Engineer: How does a small helical protein grip the side of a β-sheet, where greasy side chains lie among charged ones? The target is bacterial TsaE, a tRNA threonylcarbamoyladenosine biosynthesis protein.

Target sequence: METKYITNNPNQTKKLGEKFAKEILELKQRKTVVNQPRSCFLDGAFVIGLKGELGGGKTCFLQGFAKGLGVKEKILSPTFVVYKKFHVPCSMFHDFYHFDCYRIKDSKEISDLGFKEIISNPENIVAIEWSEKIKEVLPKNIKWISFYFIDKNSRAIDIF

Starting binder, a 72-residue minibinder: GKEMQERILEFLISQIVQLHKEKSDTTPIEDFWELFKMIRKARQMIESGESSDADVMALLGQIYEKLQRLGQ

Predicted complex (target, then binder):
């Protein structure tokens, strides 16, 4: 998957999220088949940190991402409840967690919600909006996605 | 002033978005990405008001020149 994308409407941003989810499922499937004994350090949840200003396309991307995982529920930012959990109907992952750290002031607040247990489970896939607010409790090797506003309809998206 | 700078910036953004729609298949994404980084910097300079008008206009001019070269 390329690292840099420009989208010119919300549907393109959703489709990018869907494509990214399908690529993660393919990567997980290959890793399982290859059977790599030295991957235990990296066997926790697949964690995605989403960065960018409000209105930068994070939730739009996640709607497509959830669709690509086969999640049927409508995806809305869980700003006040901090996270929501969704079942993933596939063999590579069991649950998708959507965190929104917009209102988090201290990383202890996220730790009190069982965050370490969630990110330690390799059956989980975790997307975190405003993840920079809890940087000190994130795993080292997470996937970062940055969203930049261009104009009303267009976004620049960096996956690294 | 600030209003004129914002109008120039919005014009440049519209032209870059249009060029991307026309040439994304034949132009490396990195060239467009650099333009968007310059746009983001110019937007921040205008909104903060901390940069001189000369510095803002110099950056807008650089964006225009790069846009012109990519449009060839």
């Amino acid at each position: 998957m390329e690292t840099k994308y420009i989208t010119n409407n919300p549907n393109q941003t959703k489709k990018l999220g869907e494509k990214f989810a399908k690529e993660i499922l393919e990567l997980k499937q290959r890793k399982t088949v290859v059977n790599q004994p030295r991957s235990c350090f990296l066997d926790g949840a697949f964690v995605i940190g989403l960065k960018g200003e409000l209105g930068g396309g994070k939730t739009c991307f996640l709607q497509g991402f959830a669709k690509g995982l086969g999640v049927k529920e409508k995806i809305l930012s869980p700003t006040f409840v901090v996270y929501k959990k969704f079942h993933v109907p596939c063999s590579m992952f069991h649950d998708f967690y959507h965190f929104d750290c917009y209102r988090i002031k201290d990383s202890k607040e996220i730790s009190d919600l069982g965050f370490k247990e969630i990110i330690s489970n390799p059956e989980n896939i975790v997307a975190i909006e405003w993840s920079e607010k809890i940087k000190e409790v994130l795993p080292k090797n997470i996937k970062w996605i940055s969203f930049y506003f261009i104009d009303k309809n267009s976004r620049a998206i960096d996956i690294f | 002033g600030k209003e004129m700078q914002e109008r120039i910036l919005e014009f440049l953004i519209s032209q870059i978005v249009q060029l991307h729609k026309e040439k994304s298949d034949t132009t490396p994404i990195e060239d467009f990405w650099e333009l968007f980084k310059m746009i983001r910097k110019a937007r921040q300079m205008i909104e903060s008001g901390e940069s001189s008008d000369a510095d803002v206009m110099a950056l807008l001019g650089q964006i225009y020149e790069k846009l012109q070269r990519l449009g060839q």

Analyst: It has to cover the nonpolar patches while accommodating the polar groups around them. Here the binder's first two helices face target strands carrying I6, Y148, I150 and A156. Every structure and binding outcome we discuss is computed, and none is measured.

Engineer: With the starting design as the reference, explain what I13Y/F36N does to binding.

Analyst: It is predicted to impair binding. In the reference, I13 on helix 1 lies against target I150 and D151, and F36 on helix 2 covers target I6 and I150. The mutant cannot be placed reliably. A polar asparagine probably suits those isoleucines poorly, though the tyrosine may also contribute.

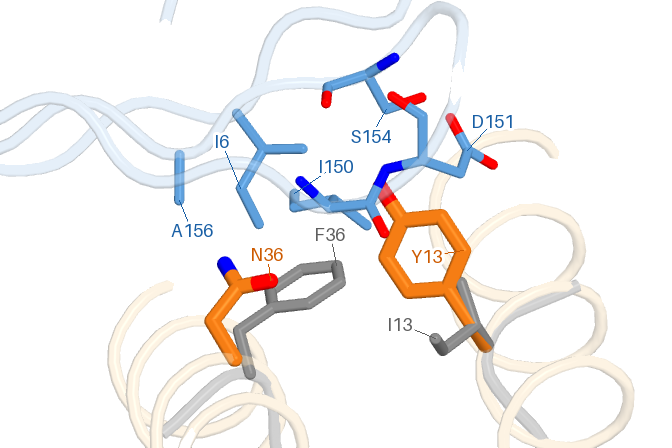
F36N and I13Y laid onto the reference pose near target I6, I150 and D151, with old side chains gray, new ones orange and target residues blue. Only one of the repeated predictions is pictured each time, with dashes for its possible hydrogen bonds; the discussion ignores those that don't recur across predictions.

Engineer: Suppose F36H/R43L were introduced. What would happen?

Analyst: Binding would be expected to weaken greatly, and the model settles on no pose. R43, on helix 2, hydrogen-bonds to the backbone of target F149 and I150, which a leucine side chain cannot do. Histidine also makes position 36 more polar. Either could be responsible.

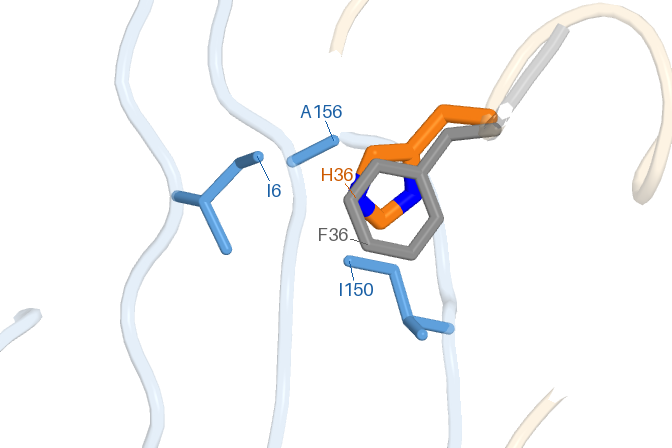
F36H laid onto the reference pose beside target I6, I150 and A156.

Engineer: Would H20I/F36L/R43I bind any differently from the reference?

Analyst: Yes, more weakly in the prediction, with an uncertain placement. H20, on helix 1, rests on target I6 and hydrogen-bonds to target N8. The isoleucines cannot replace its hydrogen bond or those of R43, and leucine offers less surface than F36. More hydrophobicity alone seems insufficient.

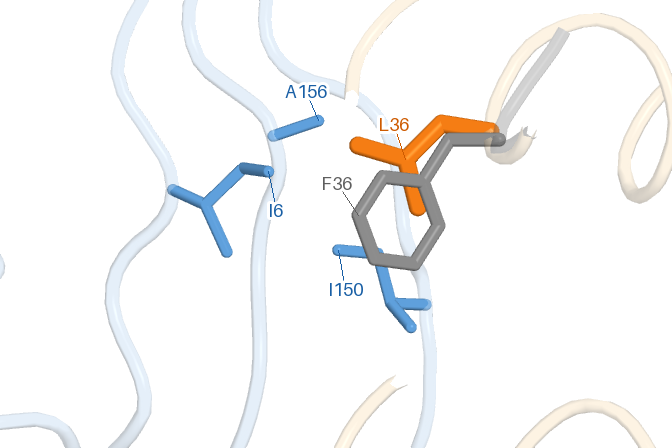
F36L laid onto the reference pose beside target I6, I150 and A156.

Engineer: Choose one label for W33I: beneficial, detrimental or neutral.

Analyst: Detrimental, and heavily so in the model. W33, on helix 2, spreads across target K4, Y148, A156, I157 and D158. With this change alone, no dependable pose remains. Isoleucine is nonpolar too, so the broad, flat ring is probably what matters.

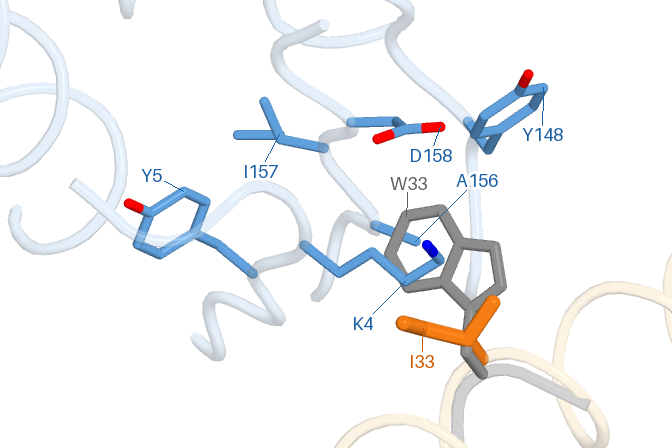
W33I laid onto the reference pose near target K4, Y148, A156 and D158.

Engineer: What does I13F/K21Q/W33D do?

Analyst: It sharply impairs predicted binding and leaves the pose unresolved. Aspartate removes the W33 ring and would put a negative charge near target D158. That is a likely cause, but I13 beside target I150 and K21 against target N8 change too.

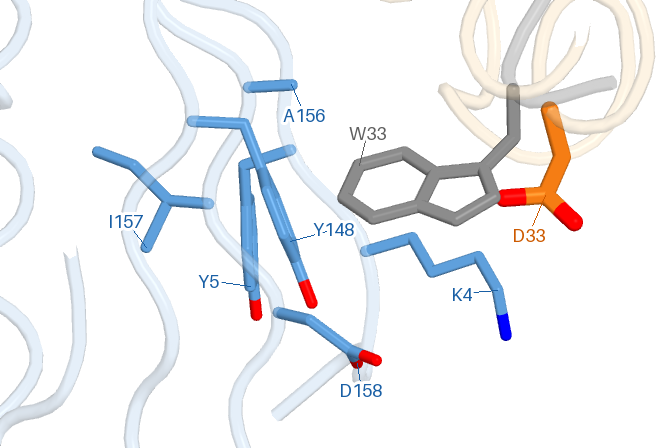
W33D laid onto the reference pose near target K4, Y148, A156 and D158.

Engineer: Suppose the binder carried F32L/Q44K/V56I.

Analyst: It is predicted to bind more weakly, and its position is uncertain. F32, on helix 2, leans on target I6, while Q44 and the helix 3 residue V56 make no lasting contact. The smaller leucine may cover I6 less well, although indirect effects of the other changes remain possible.

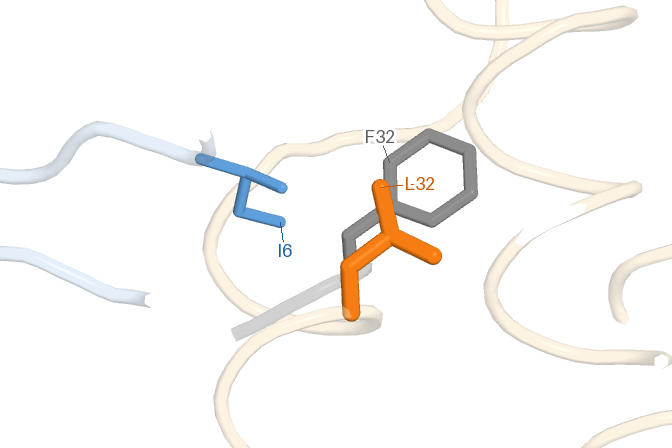
F32L shown with target I6.

Engineer: Would H20F/R43Y bind differently?

Analyst: Yes, far more weakly by prediction, with no trustworthy pose. Phenylalanine keeps a ring at 20 but cannot hydrogen-bond to target N8, and tyrosine is unlikely to reproduce arginine's hold on the target backbone. Their separate costs are unknown.

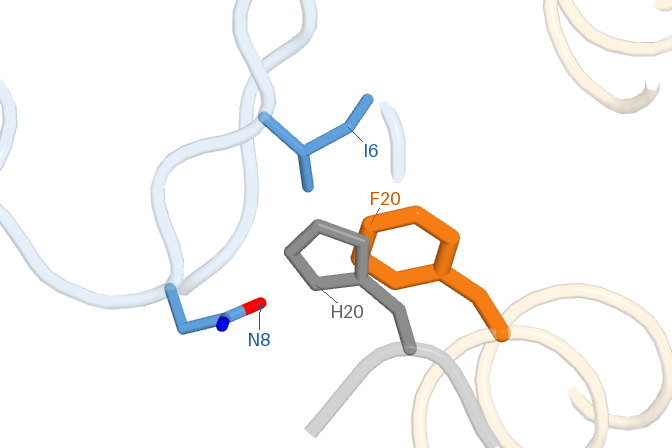
H20F shown with target I6 and N8.

Engineer: Which label fits K37L/E47R/A54P?

Analyst: Beneficial, the model says, so this becomes the reference. Positions 37 and 47 on helix 2 and 54 on helix 3 have no steady contact with the target before or after. Elsewhere, binder I29 picks up target E2, and binder I13 loses target I150. Those shifts don't explain the gain.

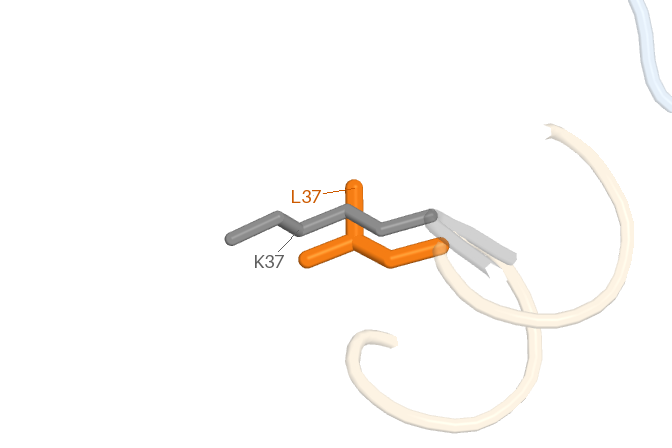
K37L, with no target residue close enough to draw.

Engineer: Explain the effect of adding Q5L/T27I.

Analyst: It enhances predicted binding, and both changes join the reference. Neither position, 5 on helix 1 or 27 in the following loop, touches the target consistently in either form. Binder I29 trades target E2 for Y5, and target I6 gains contact with binder F32 while losing W33. The helices may sit a little differently, but the cause is unclear.

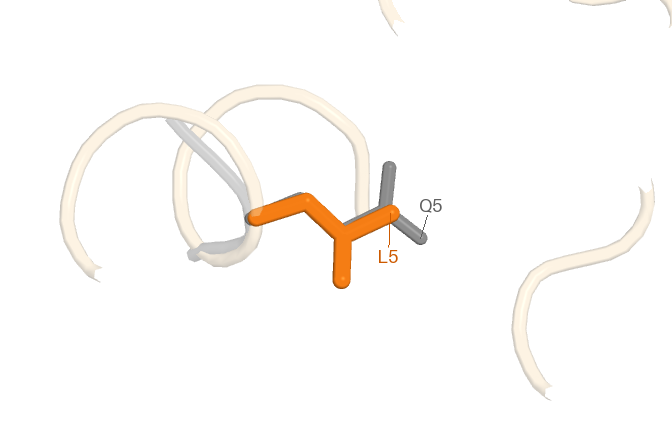
Q5L, with no target residue near enough to be shown.

Engineer: What would happen with I29T/F36H?

Analyst: Modelled binding falls steeply. I29, on helix 2, lies across target K4, Y5 and I6, whereas threonine only grazes E2 and K4. F36 now covers target Y148, I150 and A156, and histidine lets go of I150. Binder F32 also loses target I6, though W33 regains it. Together, the more polar side chains seem to cover the target's isoleucines poorly.

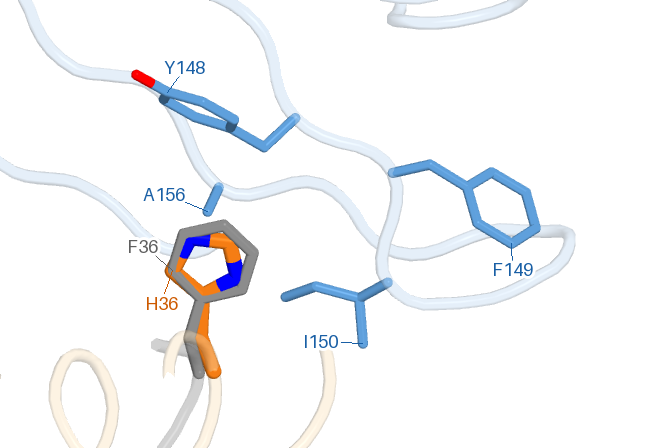
F36H shown with target Y148, F149, I150 and A156.

Engineer: Would R40S differ from the reference?

Analyst: Yes, it is expected to bind much more weakly. R40, on helix 2, lies against target Y148, while serine makes no stable contact. Binder I29 also slips off target Y5. Serine is probably too short to reach the tyrosine ring.

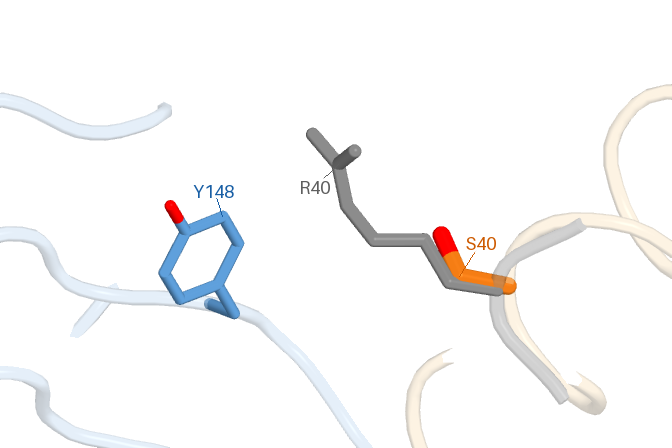
R40S shown with target Y148.

Engineer: Is I16F beneficial, detrimental or neutral?

Analyst: Beneficial in the prediction, and it enters the reference. I16, on helix 1, has no regular contact with the target, but phenylalanine reaches both I6 and I150. The longer, flat side chain appears to fill spare room over that hydrophobic patch.

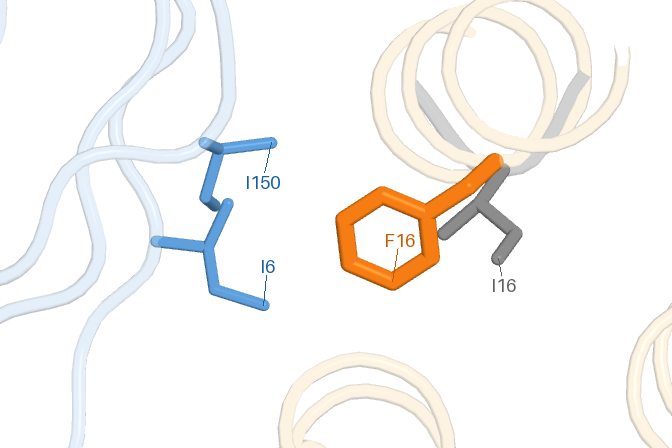
I16F shown with target I6 and I150.

Engineer: Explain what F32Y does.

Analyst: It leaves predicted binding about unchanged, so the reference keeps F32. Phenylalanine rests on target I6, and tyrosine only brushes it. The added hydroxyl seems tolerated, perhaps because binder F16, H20, I29 and W33 also cover I6.

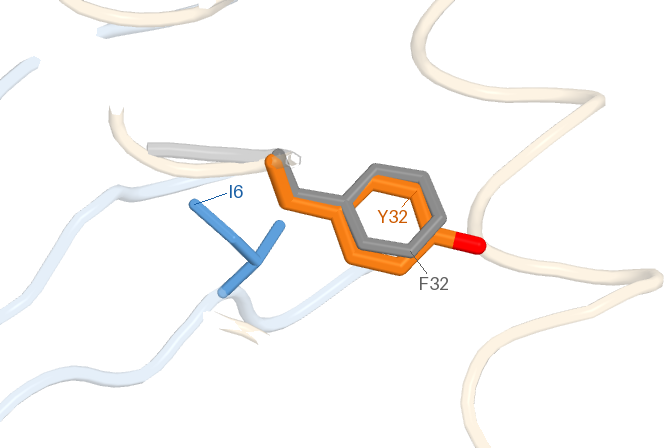
F32Y shown with target I6.

Engineer: Suppose R40Y were introduced.

Analyst: Little difference is predicted, and R40 stays. In this reference, the arginine forms a salt bridge with target E53 as well as touching Y148. Tyrosine keeps only the Y148 contact, and binder R43 loses its packing against target F149. Given the serine result, reaching Y148 seems to matter more than the charge.

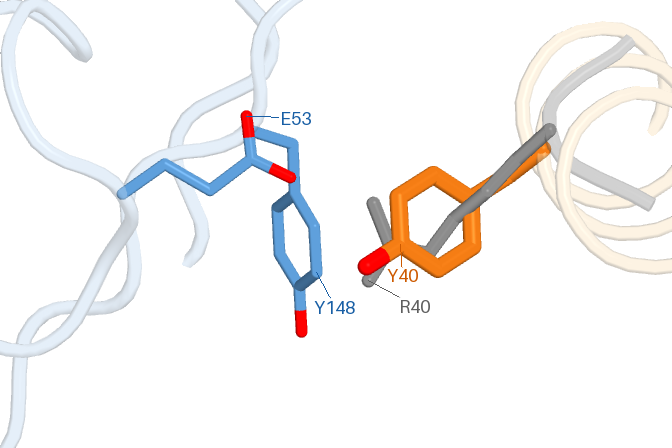
R40Y shown with target E53 and Y148.

Engineer: Would F32W/F36T/R40N bind any differently?

Analyst: Yes, far more weakly in the model. Tryptophan at 32 only skims target I6. Threonine at 36 keeps target A156 but loses Y148 and I150. Asparagine at 40 exchanges target Y148 and E53 for a hydrogen bond to the F149 backbone, while binder R47 takes up the E53 salt bridge. The new polar contacts apparently cannot repay the lost packing.

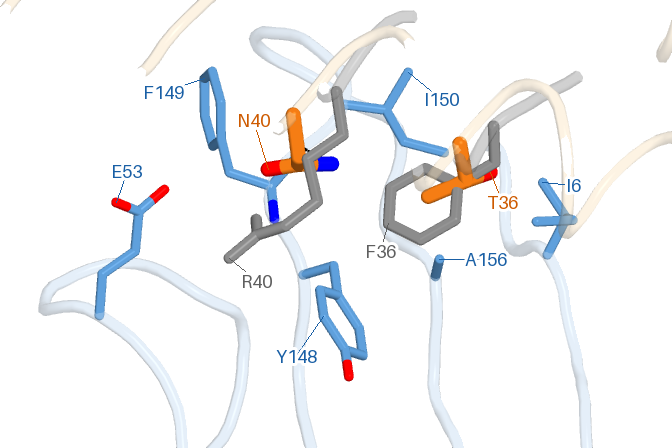
F36T and R40N shown with target I6, E53, Y148, F149, I150 and A156.

Engineer: Choose a label for F16W/F36M/R40H.

Analyst: Detrimental, as computed. Tryptophan still meets target I6 and I150, methionine still meets Y148, I150 and A156, and histidine keeps Y148. Binder L37 gains Y148 as well. The E53 salt bridge goes, but R40Y loses that without evident cost, so the contacts don't account for this result.

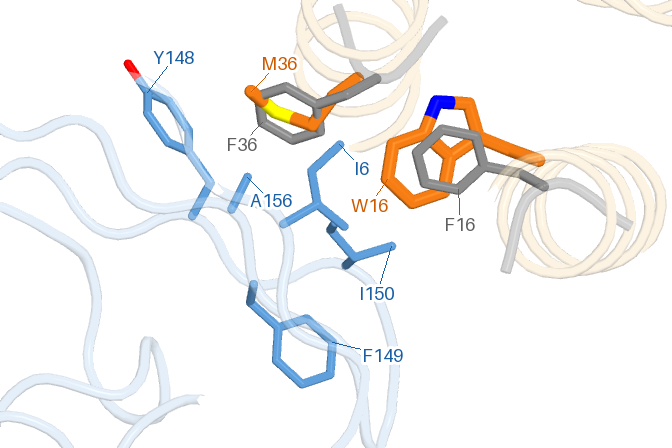
F36M and F16W shown with target I6, Y148, F149, I150 and A156.

Engineer: What does K21R/I29L/W33F do to binding?

Analyst: It is predicted to impair binding severely, leaving no reliable pose. Each change looks conservative, but they alter the residue against target N8, the branching over target K4 and I6, and the ring spanning the strands. The smaller ring at 33 is a plausible cause, given W33I, though it isn't tested alone.

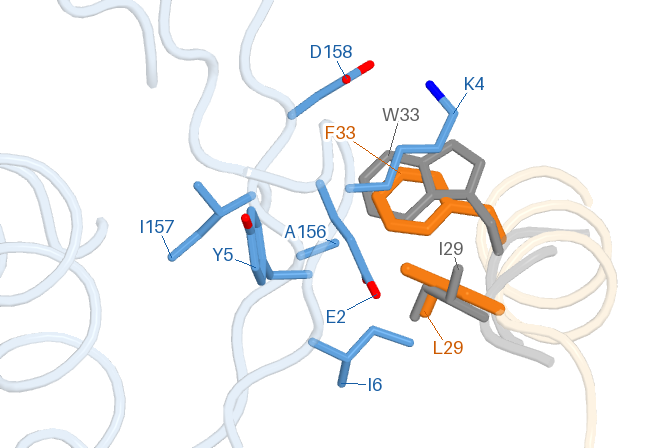
W33F and I29L shown near target K4, I6, A156 and D158.

Engineer: Which design is best overall?

Analyst: The one carrying Q5L/I16F/T27I/K37L/E47R/A54P. Its predicted binding is far better than the starting design's, and its interface is modelled with confidence.

Final sequence: GKEMLERILEFLISQFVQLHKEKSDTIPIEDFWELFLMIRKARQMIRSGESSDPDVMALLGQIYEKLQRLGQ

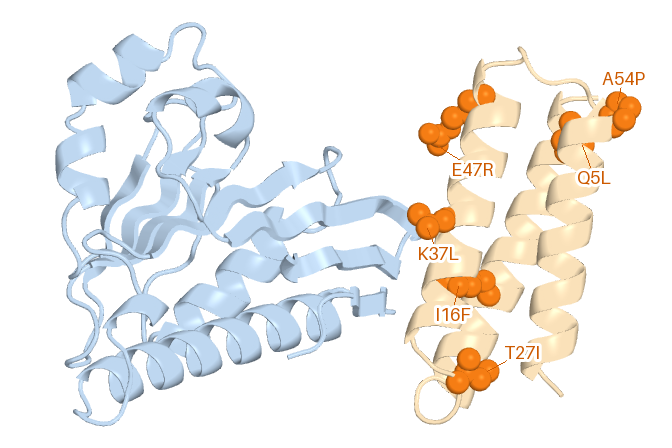
The whole final complex, with the target pale blue, the binder pale orange and side chains that differ from the start as orange spheres.

Engineer: So what does this target want from a binder?

Analyst: The predictions favor broad nonpolar coverage of its strands. The clearest evidence comes from single changes: tryptophan at binder position 33 across target Y148 and A156, phenylalanine at 16 over target I6 and I150, and a long side chain at 40, arginine or tyrosine, reaching target Y148. Position 32 accepts phenylalanine or tyrosine.

They also favor keeping binder I29 and F36 on the hydrophobic patch, H20 hydrogen-bonded to target N8, and R43 to the target backbone at I150, although these are only changed in combinations. They argue against shrinking 33 or 40, putting polar residues at 29 or 36, and giving up those hydrogen bonds for extra hydrophobic bulk.